# Tuning a minibinder against flavodoxin

Flavodoxin is a small electron-transfer protein that carries a flavin cofactor. The site studied here consists of several loops and a short helical stretch, where aromatic and aliphatic side chains lie among polar groups and glycines.

The target sequence: MKSLIIYASHHHGNTEKLVKHMAENYDIKLVNAEKEDQVDYDGYDLIGFASGMDFGKFYPQVTDLAEKLPAGKKVYALYTCGMDSSNYGKQIEEIAEHTDCKYLGKFGCKGYDTYGPWKLIGGINKAHPSESEMADACAFYESISK

The starting design, a helical minibinder of 68 residues: MSAELLSILIDIHELLMLPDSFESVEAYKAKLRSVTEKVKASGKPKLVAQYKEDYKHIRARIAEREAQ

Predicted starting complex, target first:
């Protein structure tokens, strides 16, 4: 099974740290959506979309590429956030459904966040993503890639 | 940091980052009014200053939802 992660990472590099850790442990091609606005999905079976949360949404650079999915791919979402919400990753689920792909689920973890109110106190989650959270991301990947 | 301050920061975060979690535009506006009163009552000049910026973005989110 050939694996691809398309990611965008802003601010403190939380999402990039997460996906690079996964690619150190598994044979996964990484595509930085901030640098590439086209992806050839041919030859890849498992497609991950990874983003920090931007007002409850994935960055448009990531979702724009997700909208170009050909049918029949296995799809999952990864995100980092200051505070988690049950609706994070729903965009990827909805895109997978209307592109006729199979949605396998999502994984989210904490990331260093200095946006909005958190700026007042110097940020939250400074030590995140942690080694434990990155190990949990690997466990999630194993569960969906079998 | 006090529990009251943390609660206010969490409320502001929810208003900014989770616009779709509110049951209605009316509920969203009501929460914004409630949090604004908490910020004013806090007597914390740095929180008030930060909130002015966050408030502008929250109003934009509410307007976007009203247009849907």
């Amino acid at each position: 099974m050939k694996s691809l992660i398309i990611y965008a990472s802003h601010h403190h590099g939380n999402t990039e740290k997460l996906v690079k850790h996964m690619a150190e442990n598994y044979d996964i091609k990484l595509v930085n959506a901030e640098k590439e606005d086209q992806v050839d999905y041919d030859g890849y079976d498992l497609i991950g979309f990874a983003s920090g949360m931007d007002f409850g949404k994935f960055y448009p650079q990531v979702t724009d590429l997700a909208e170009k999915l050909p049918a029949g791919k296995k799809v999952y979402a990864l995100y980092t956030c200051g505070m988690d919400s049950s609706n994070y990753g729903k965009q990827i689920e909805e895109i997978a459904e209307h592109t006729d792909c199979k949605y396998l689920g999502k994984f989210g973890c904490k990331g260093y966040d200095t946006y909005g109110p958190w700026k007042l106190i110097g940020g939250i989650n400074k030590a995140h993503p942690s080694e434990s959270e990155m190990a949990d991301a690997c466990a999630f990947y194993e569960s969906i890639s079998k | 940091m006090s529990a009251e301050l943390l609660s206010i920061l969490i409320d502001i975060h929810e208003l900014l980052m989770l616009p779709d979690s509110f049951e209605s535009v009316e509920a969203y506006k009501a929460k914004l009014r409630s949090v604004t009163e908490k910020v004013k009552a806090s007597g914390k000049p740095k929180l008030v200053a930060q909130y002015k910026e966050d408030y502008k973005h929250i109003r934009a989110r509410i307007a976007e939802r009203e247009a849907q």

All structures and binding outcomes described here were computed, not measured. Each trial added mutations to the template, meaning the best design up to that point. Mutations always refer to the binder.

## Trial 1: L9Q + H13Y

In the binder's first helix, Leu9 rested against target Pro117, Trp118 and Ile121, while His13 touched Met83 and hydrogen-bonded to Trp118. The modelled interaction got far weaker, with no reliable binding pose. Glutamine probably suited the hydrophobic patch poorly, and tyrosine may have been too long to reproduce histidine's bond.

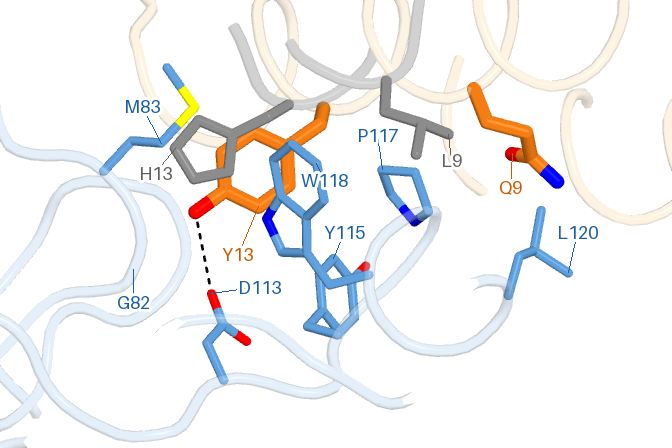
L9Q + H13Y near target Met83, Pro117 and Trp118, with old side chains in gray, new ones in orange and target residues in blue. Here and below, any dashes link polar atoms that lie close in one sampled model; the text follows the consensus of the predictions, so the two can differ.

## Trial 2: R61Q

Arg61, in the third helix, lay against target Phe55. Predicted binding stayed about level, and the template was kept. Glutamine only grazed the ring, but binder His57 moved into contact with it, perhaps compensating.

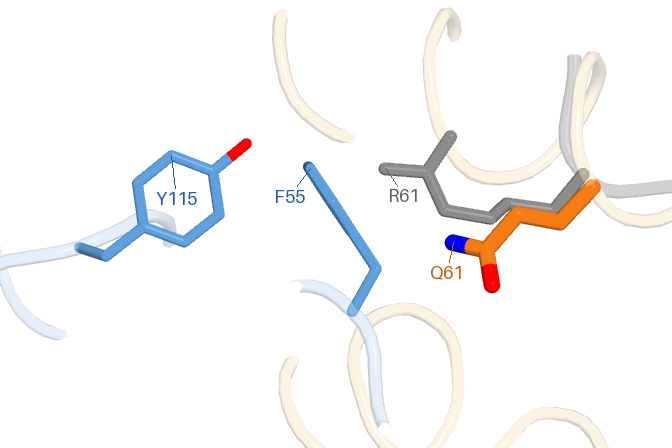
R61Q beside target Phe55 and Tyr115.

## Trial 3: L5T + L6F + D54I

Binder Leu5 brushed target Leu120, Leu6 leaned on Trp118, and the third helix's Asp54 sat against Gly116. Together the mutations were predicted to impair binding severely, and the binder could not be placed with confidence. Branched isoleucine may have fitted badly against the glycine backbone, though either leucine replacement could also have been responsible.

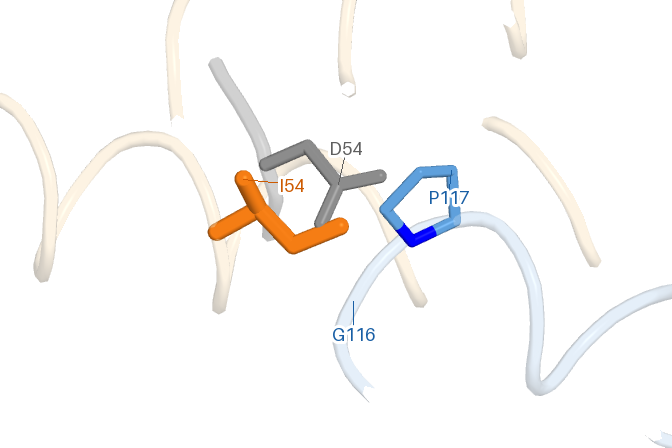
D54I beside target Gly116 and Pro117.

## Trial 4: L16H + D54M + R61K

Binder Leu16, in the first helix, lightly touched target Phe55, Tyr115, Gly116 and Pro117; Asp54 met Gly116, and Arg61 met Phe55. The modelled interaction weakened sharply and gave no dependable pose. Since position 61 had tolerated glutamine, the polar ring at 16 or the longer chain at 54 seemed the likelier cause.

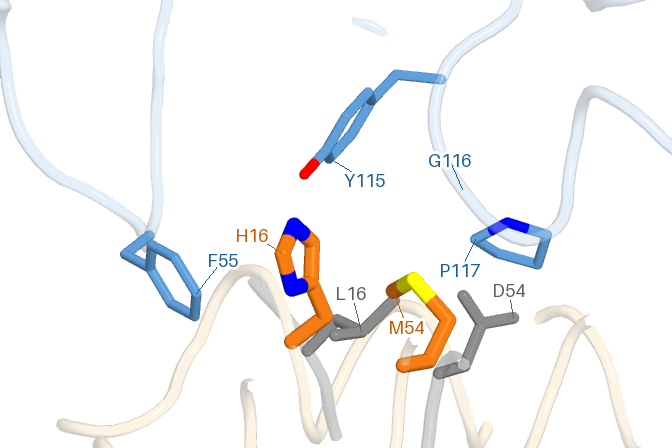
L16H + D54M near target Phe55, Tyr115, Gly116 and Pro117.

## Trial 5: K46A

Lys46, in the third helix, made only glancing contact with target Leu120. Trimming it left predicted binding essentially unchanged, so the template stood. Alanine was just as peripheral, suggesting that the lysine contributed little.

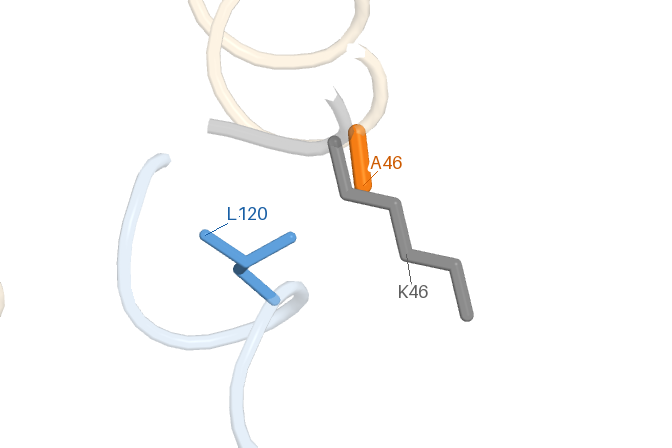
K46A beside target Leu120.

## Trial 6: E4A + S21D

Neither Glu4 in the binder's first helix nor Ser21 in the following loop had a steady target contact. The pair was predicted to improve binding and became the template. Ala4 stayed clear of the interface, whereas Asp21 hydrogen-bonded to target Ser85 and Asn87. A carboxylate is a strong acceptor for such polar partners, making it the likelier contributor, although it was not tested alone.

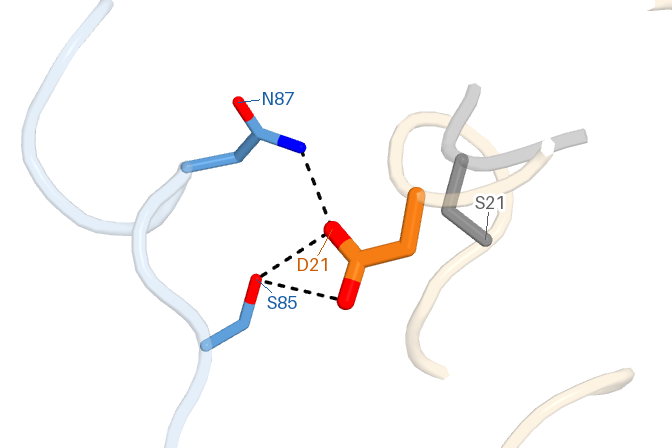
S21D beside target Ser85 and Asn87.

## Trial 7: L9A + H13R + L16F

Binder Leu9 and His13 flanked target Trp118, and Leu16 now rested on Tyr115. With these replacements, the modelled interaction became much weaker and no convincing pose emerged. Alanine would remove most of the hydrophobic cover at 9, while arginine and phenylalanine could crowd their surroundings.

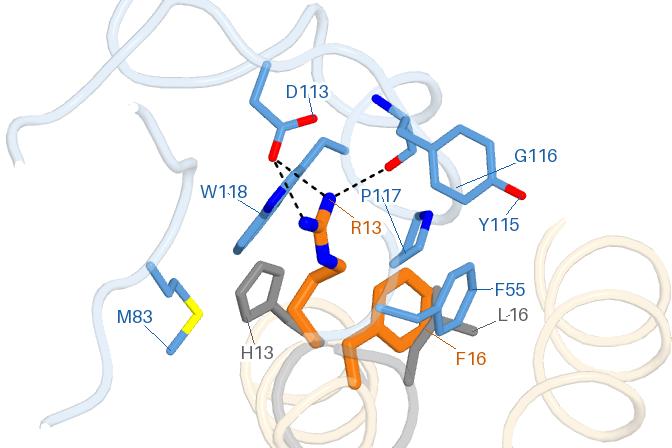
H13R + L16F near target Phe55, Met83, Tyr115 and Trp118.

## Trial 8: S7Q + M17Q

In the first helix, Ser7 had no lasting target contact. Met17 touched target Phe55 and Tyr115, and its backbone hydrogen-bonded to Gly56 and Tyr88. Predicted binding hardly moved, and the mutations were not adopted. Gln17 gave up the tyrosine contacts but kept the Gly56 bond and Phe55 packing, adding a hydrogen bond to the Phe55 backbone. The exchange may have been roughly even.

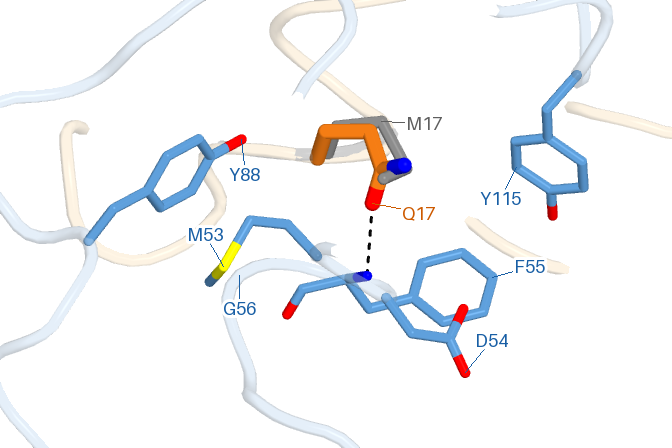
M17Q near target Phe55, Gly56, Tyr88 and Tyr115.

## Trial 9: L6E + D21N

Binder Leu6 by now only skimmed target Trp118, while Asp21 bonded to Ser85 and Asn87. This combination was predicted to impair binding. Neither new residue held a steady contact. Asparagine resembles aspartate in shape, so the lost bonds hinted that the charged acceptor mattered, though Glu6 may have shared the blame.

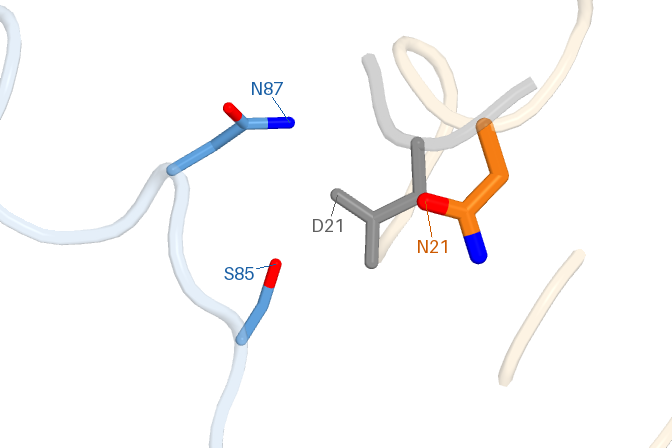
D21N beside target Ser85 and Asn87.

## Trial 10: I10L + D54E

The binder's Ile10, in the first helix, nestled against target Met83 and Trp118, and its Asp54 lay on Gly116. The modelled interaction got far weaker, leaving no trustworthy pose. Both mutations preserved side-chain chemistry, so shifted branching or extra length probably upset a close fit.

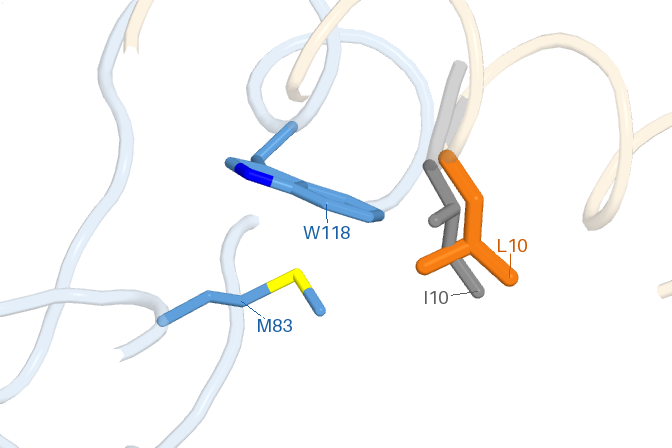
I10L beside target Met83 and Trp118.

## Trial 11: L47F

Leu47, in the third helix, sat against target Leu120. The substitution was predicted to impair binding. Phenylalanine still reached Leu120, so the contacts did not explain the loss; the ring may simply have been too bulky.

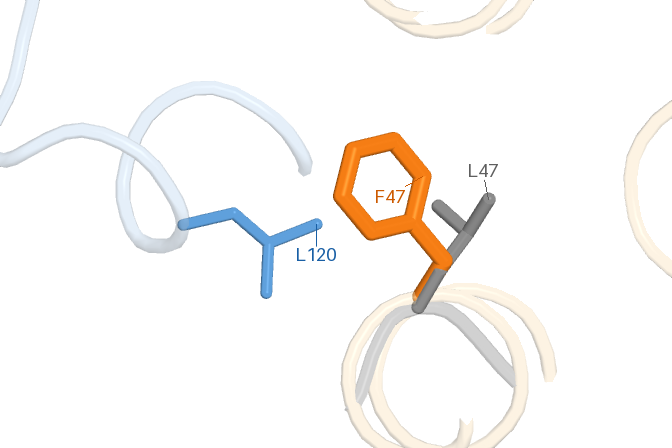
L47F beside target Leu120.

## Trial 12: Q50D

Gln50, a turn further along, touched target Gly116 and hydrogen-bonded to its backbone. The modelled interaction got weaker. Aspartate lost that bond and lay against target Lys119 instead. It is shorter and cannot normally donate a side-chain hydrogen bond, which probably cost more than a nearby positive charge repaid.

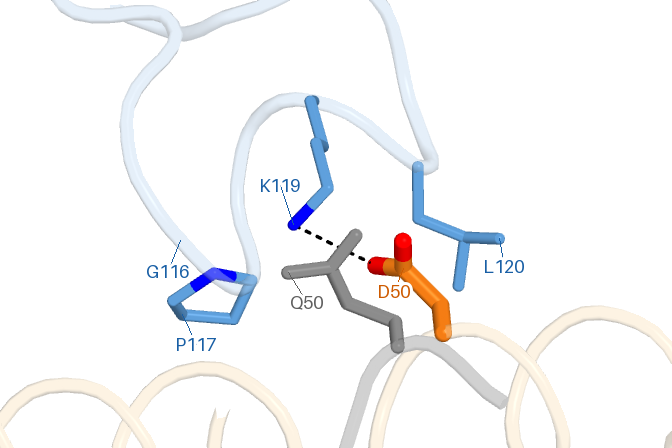
Q50D near target Gly116, Pro117, Lys119 and Leu120.

## Trial 13: I12T + K38R + L47I

Binder Ile12, in the first helix, touched target Pro117, and Leu47 touched Leu120; Lys38, in the second helix, had no regular target partner. The modelled interaction got stronger, and all three mutations entered the template. Thr12 kept the proline contact, Arg38 stayed off the target, and Ile47 eased away from Leu120. Meanwhile, binder Leu9 reached Leu120 and Gln50 reached Lys119. The helices may have settled more snugly, but no single mutation could be credited.

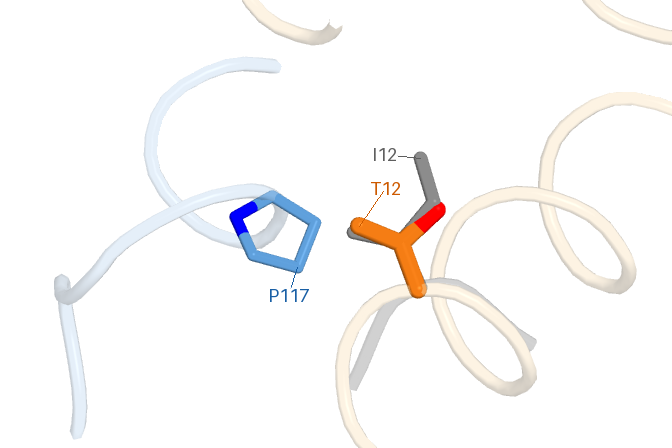
I12T beside target Pro117.

## Trial 14: L16I + K46E

Binder Leu16 now lay on target Pro117, and Lys46 skirted Leu120. These changes were predicted to impair binding. Ile16 shifted to Phe55, Glu46 settled against Leu120, and binder His57 and Arg61 gained hydrogen bonds to the target. The added contacts did not account for the decline; losing the proline contact or reversing the charge might have.

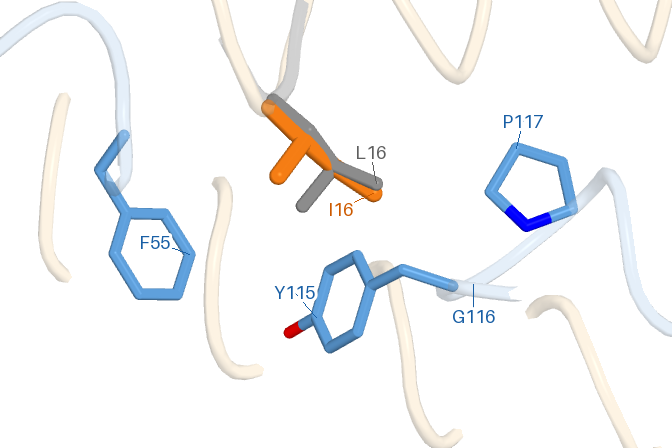
L16I near target Phe55, Tyr115, Gly116 and Pro117.

## Trial 15: K46R + I47T + R61I

Along the binder's third helix, Lys46 and Ile47 grazed target Leu120, and Arg61 rested on Phe55. The modelled interaction was much weaker, and the pose became uncertain. Positions 46 and 61 had each accepted another residue, but threonine and isoleucine branch close to the backbone and may have unsettled this helix.

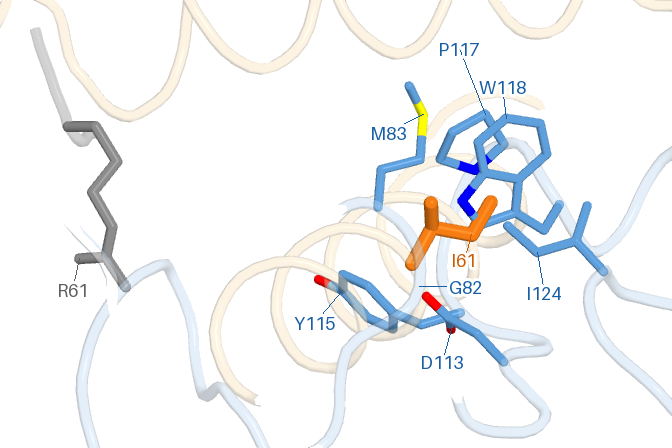
R61I, with the variant laid onto the earlier design's pose, shown with target residues including Met83, Tyr115 and Trp118.

## Trial 16: L16D + P19L + H57Y

Binder Leu16 contacted target Pro117, the loop's Pro19 brushed Phe55, and the third helix's His57 just reached Tyr115. A large loss of binding was predicted, with no credible pose. Aspartate would put a charge among nonpolar rings, and removing proline could loosen the loop, but their effects could not be separated from the tyrosine's.

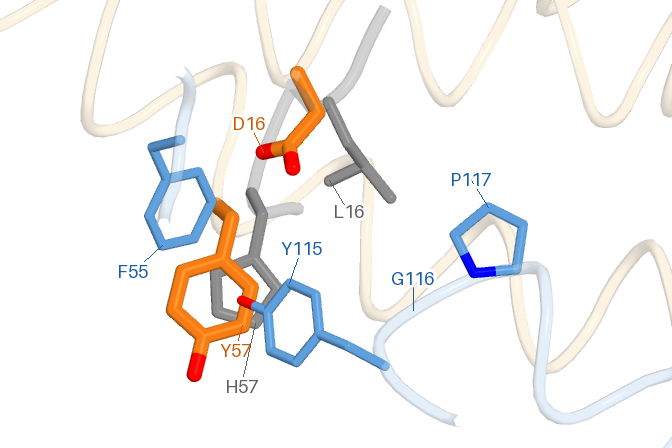
L16D + H57Y near target Phe55, Tyr115, Gly116 and Pro117.

## Trial 17: L18M

Leu18, just past the binder's first helix, lay against target Ser85 and Tyr88. This lone mutation was predicted to improve binding greatly and was carried forward. Met18 kept Ser85 and exchanged Tyr88 for Met83. Binder Leu16 and His57 also gained contact with Phe55, and the Met17 backbone regained its bond to Tyr88. The flexible, unbranched methionine probably let the whole segment seat better.

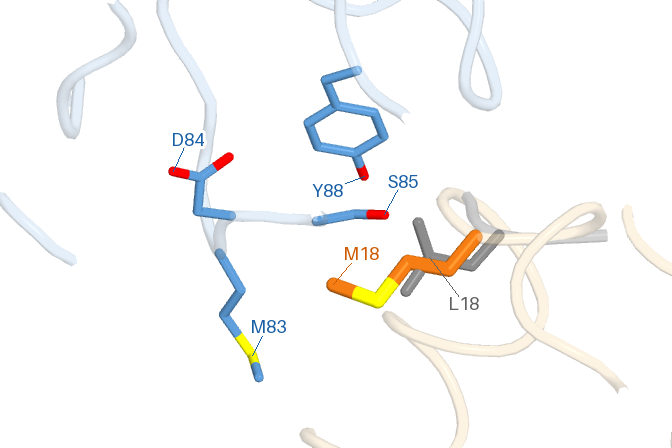
L18M near target Met83, Asp84, Ser85 and Tyr88.

## The best design

The overall best carried E4A + I12T + L18M + S21D + K38R + L47I. Its modelled interaction was far stronger than the starting design's, with a confidently predicted interface that included a salt bridge from binder Asp20 to target Lys57.

Its sequence: MSAALLSILIDTHELLMMPDDFESVEAYKAKLRSVTERVKASGKPKIVAQYKEDYKHIRARIAEREAQ

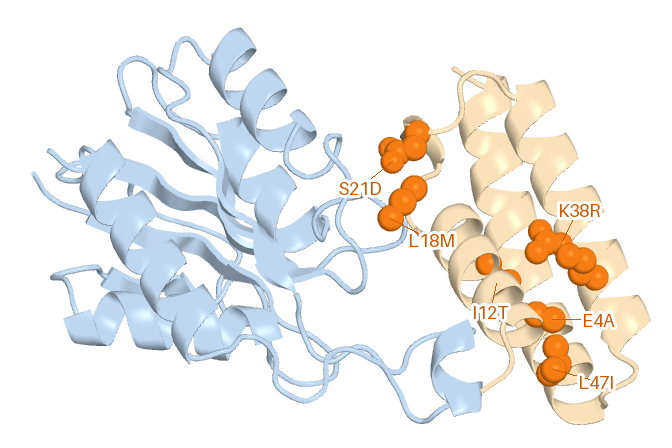
The final complex, with the target in pale blue, the binder in pale orange and side chains that differ from the start as orange spheres.

## What flavodoxin wants from a binder

The predictions favor a close-fitting first helix: Leu9 over target Pro117, Trp118, Leu120 and Ile121, Ile10 against Met83, His13 bonded to Trp118, and Leu16 between Phe55 and Pro117. Every replacement at these positions came in a design with weaker predicted binding, though always alongside other mutations.

Toward the loop, they favor a backbone bond from binder position 17 to target Gly56, a flexible methionine at 18 reaching Met83, and a carboxylate at 21 for Ser85 and Asn87. In the third helix, they favor an aliphatic residue at 47, glutamine at 50 to bond with the target's Gly116 backbone, and the short aspartate at 54.

The changes to avoid, on these predictions, are an aromatic ring at binder position 47 and aspartate at 50. The combined trials also caution against polar or undersized residues at 9, and larger ones at 13 or 54.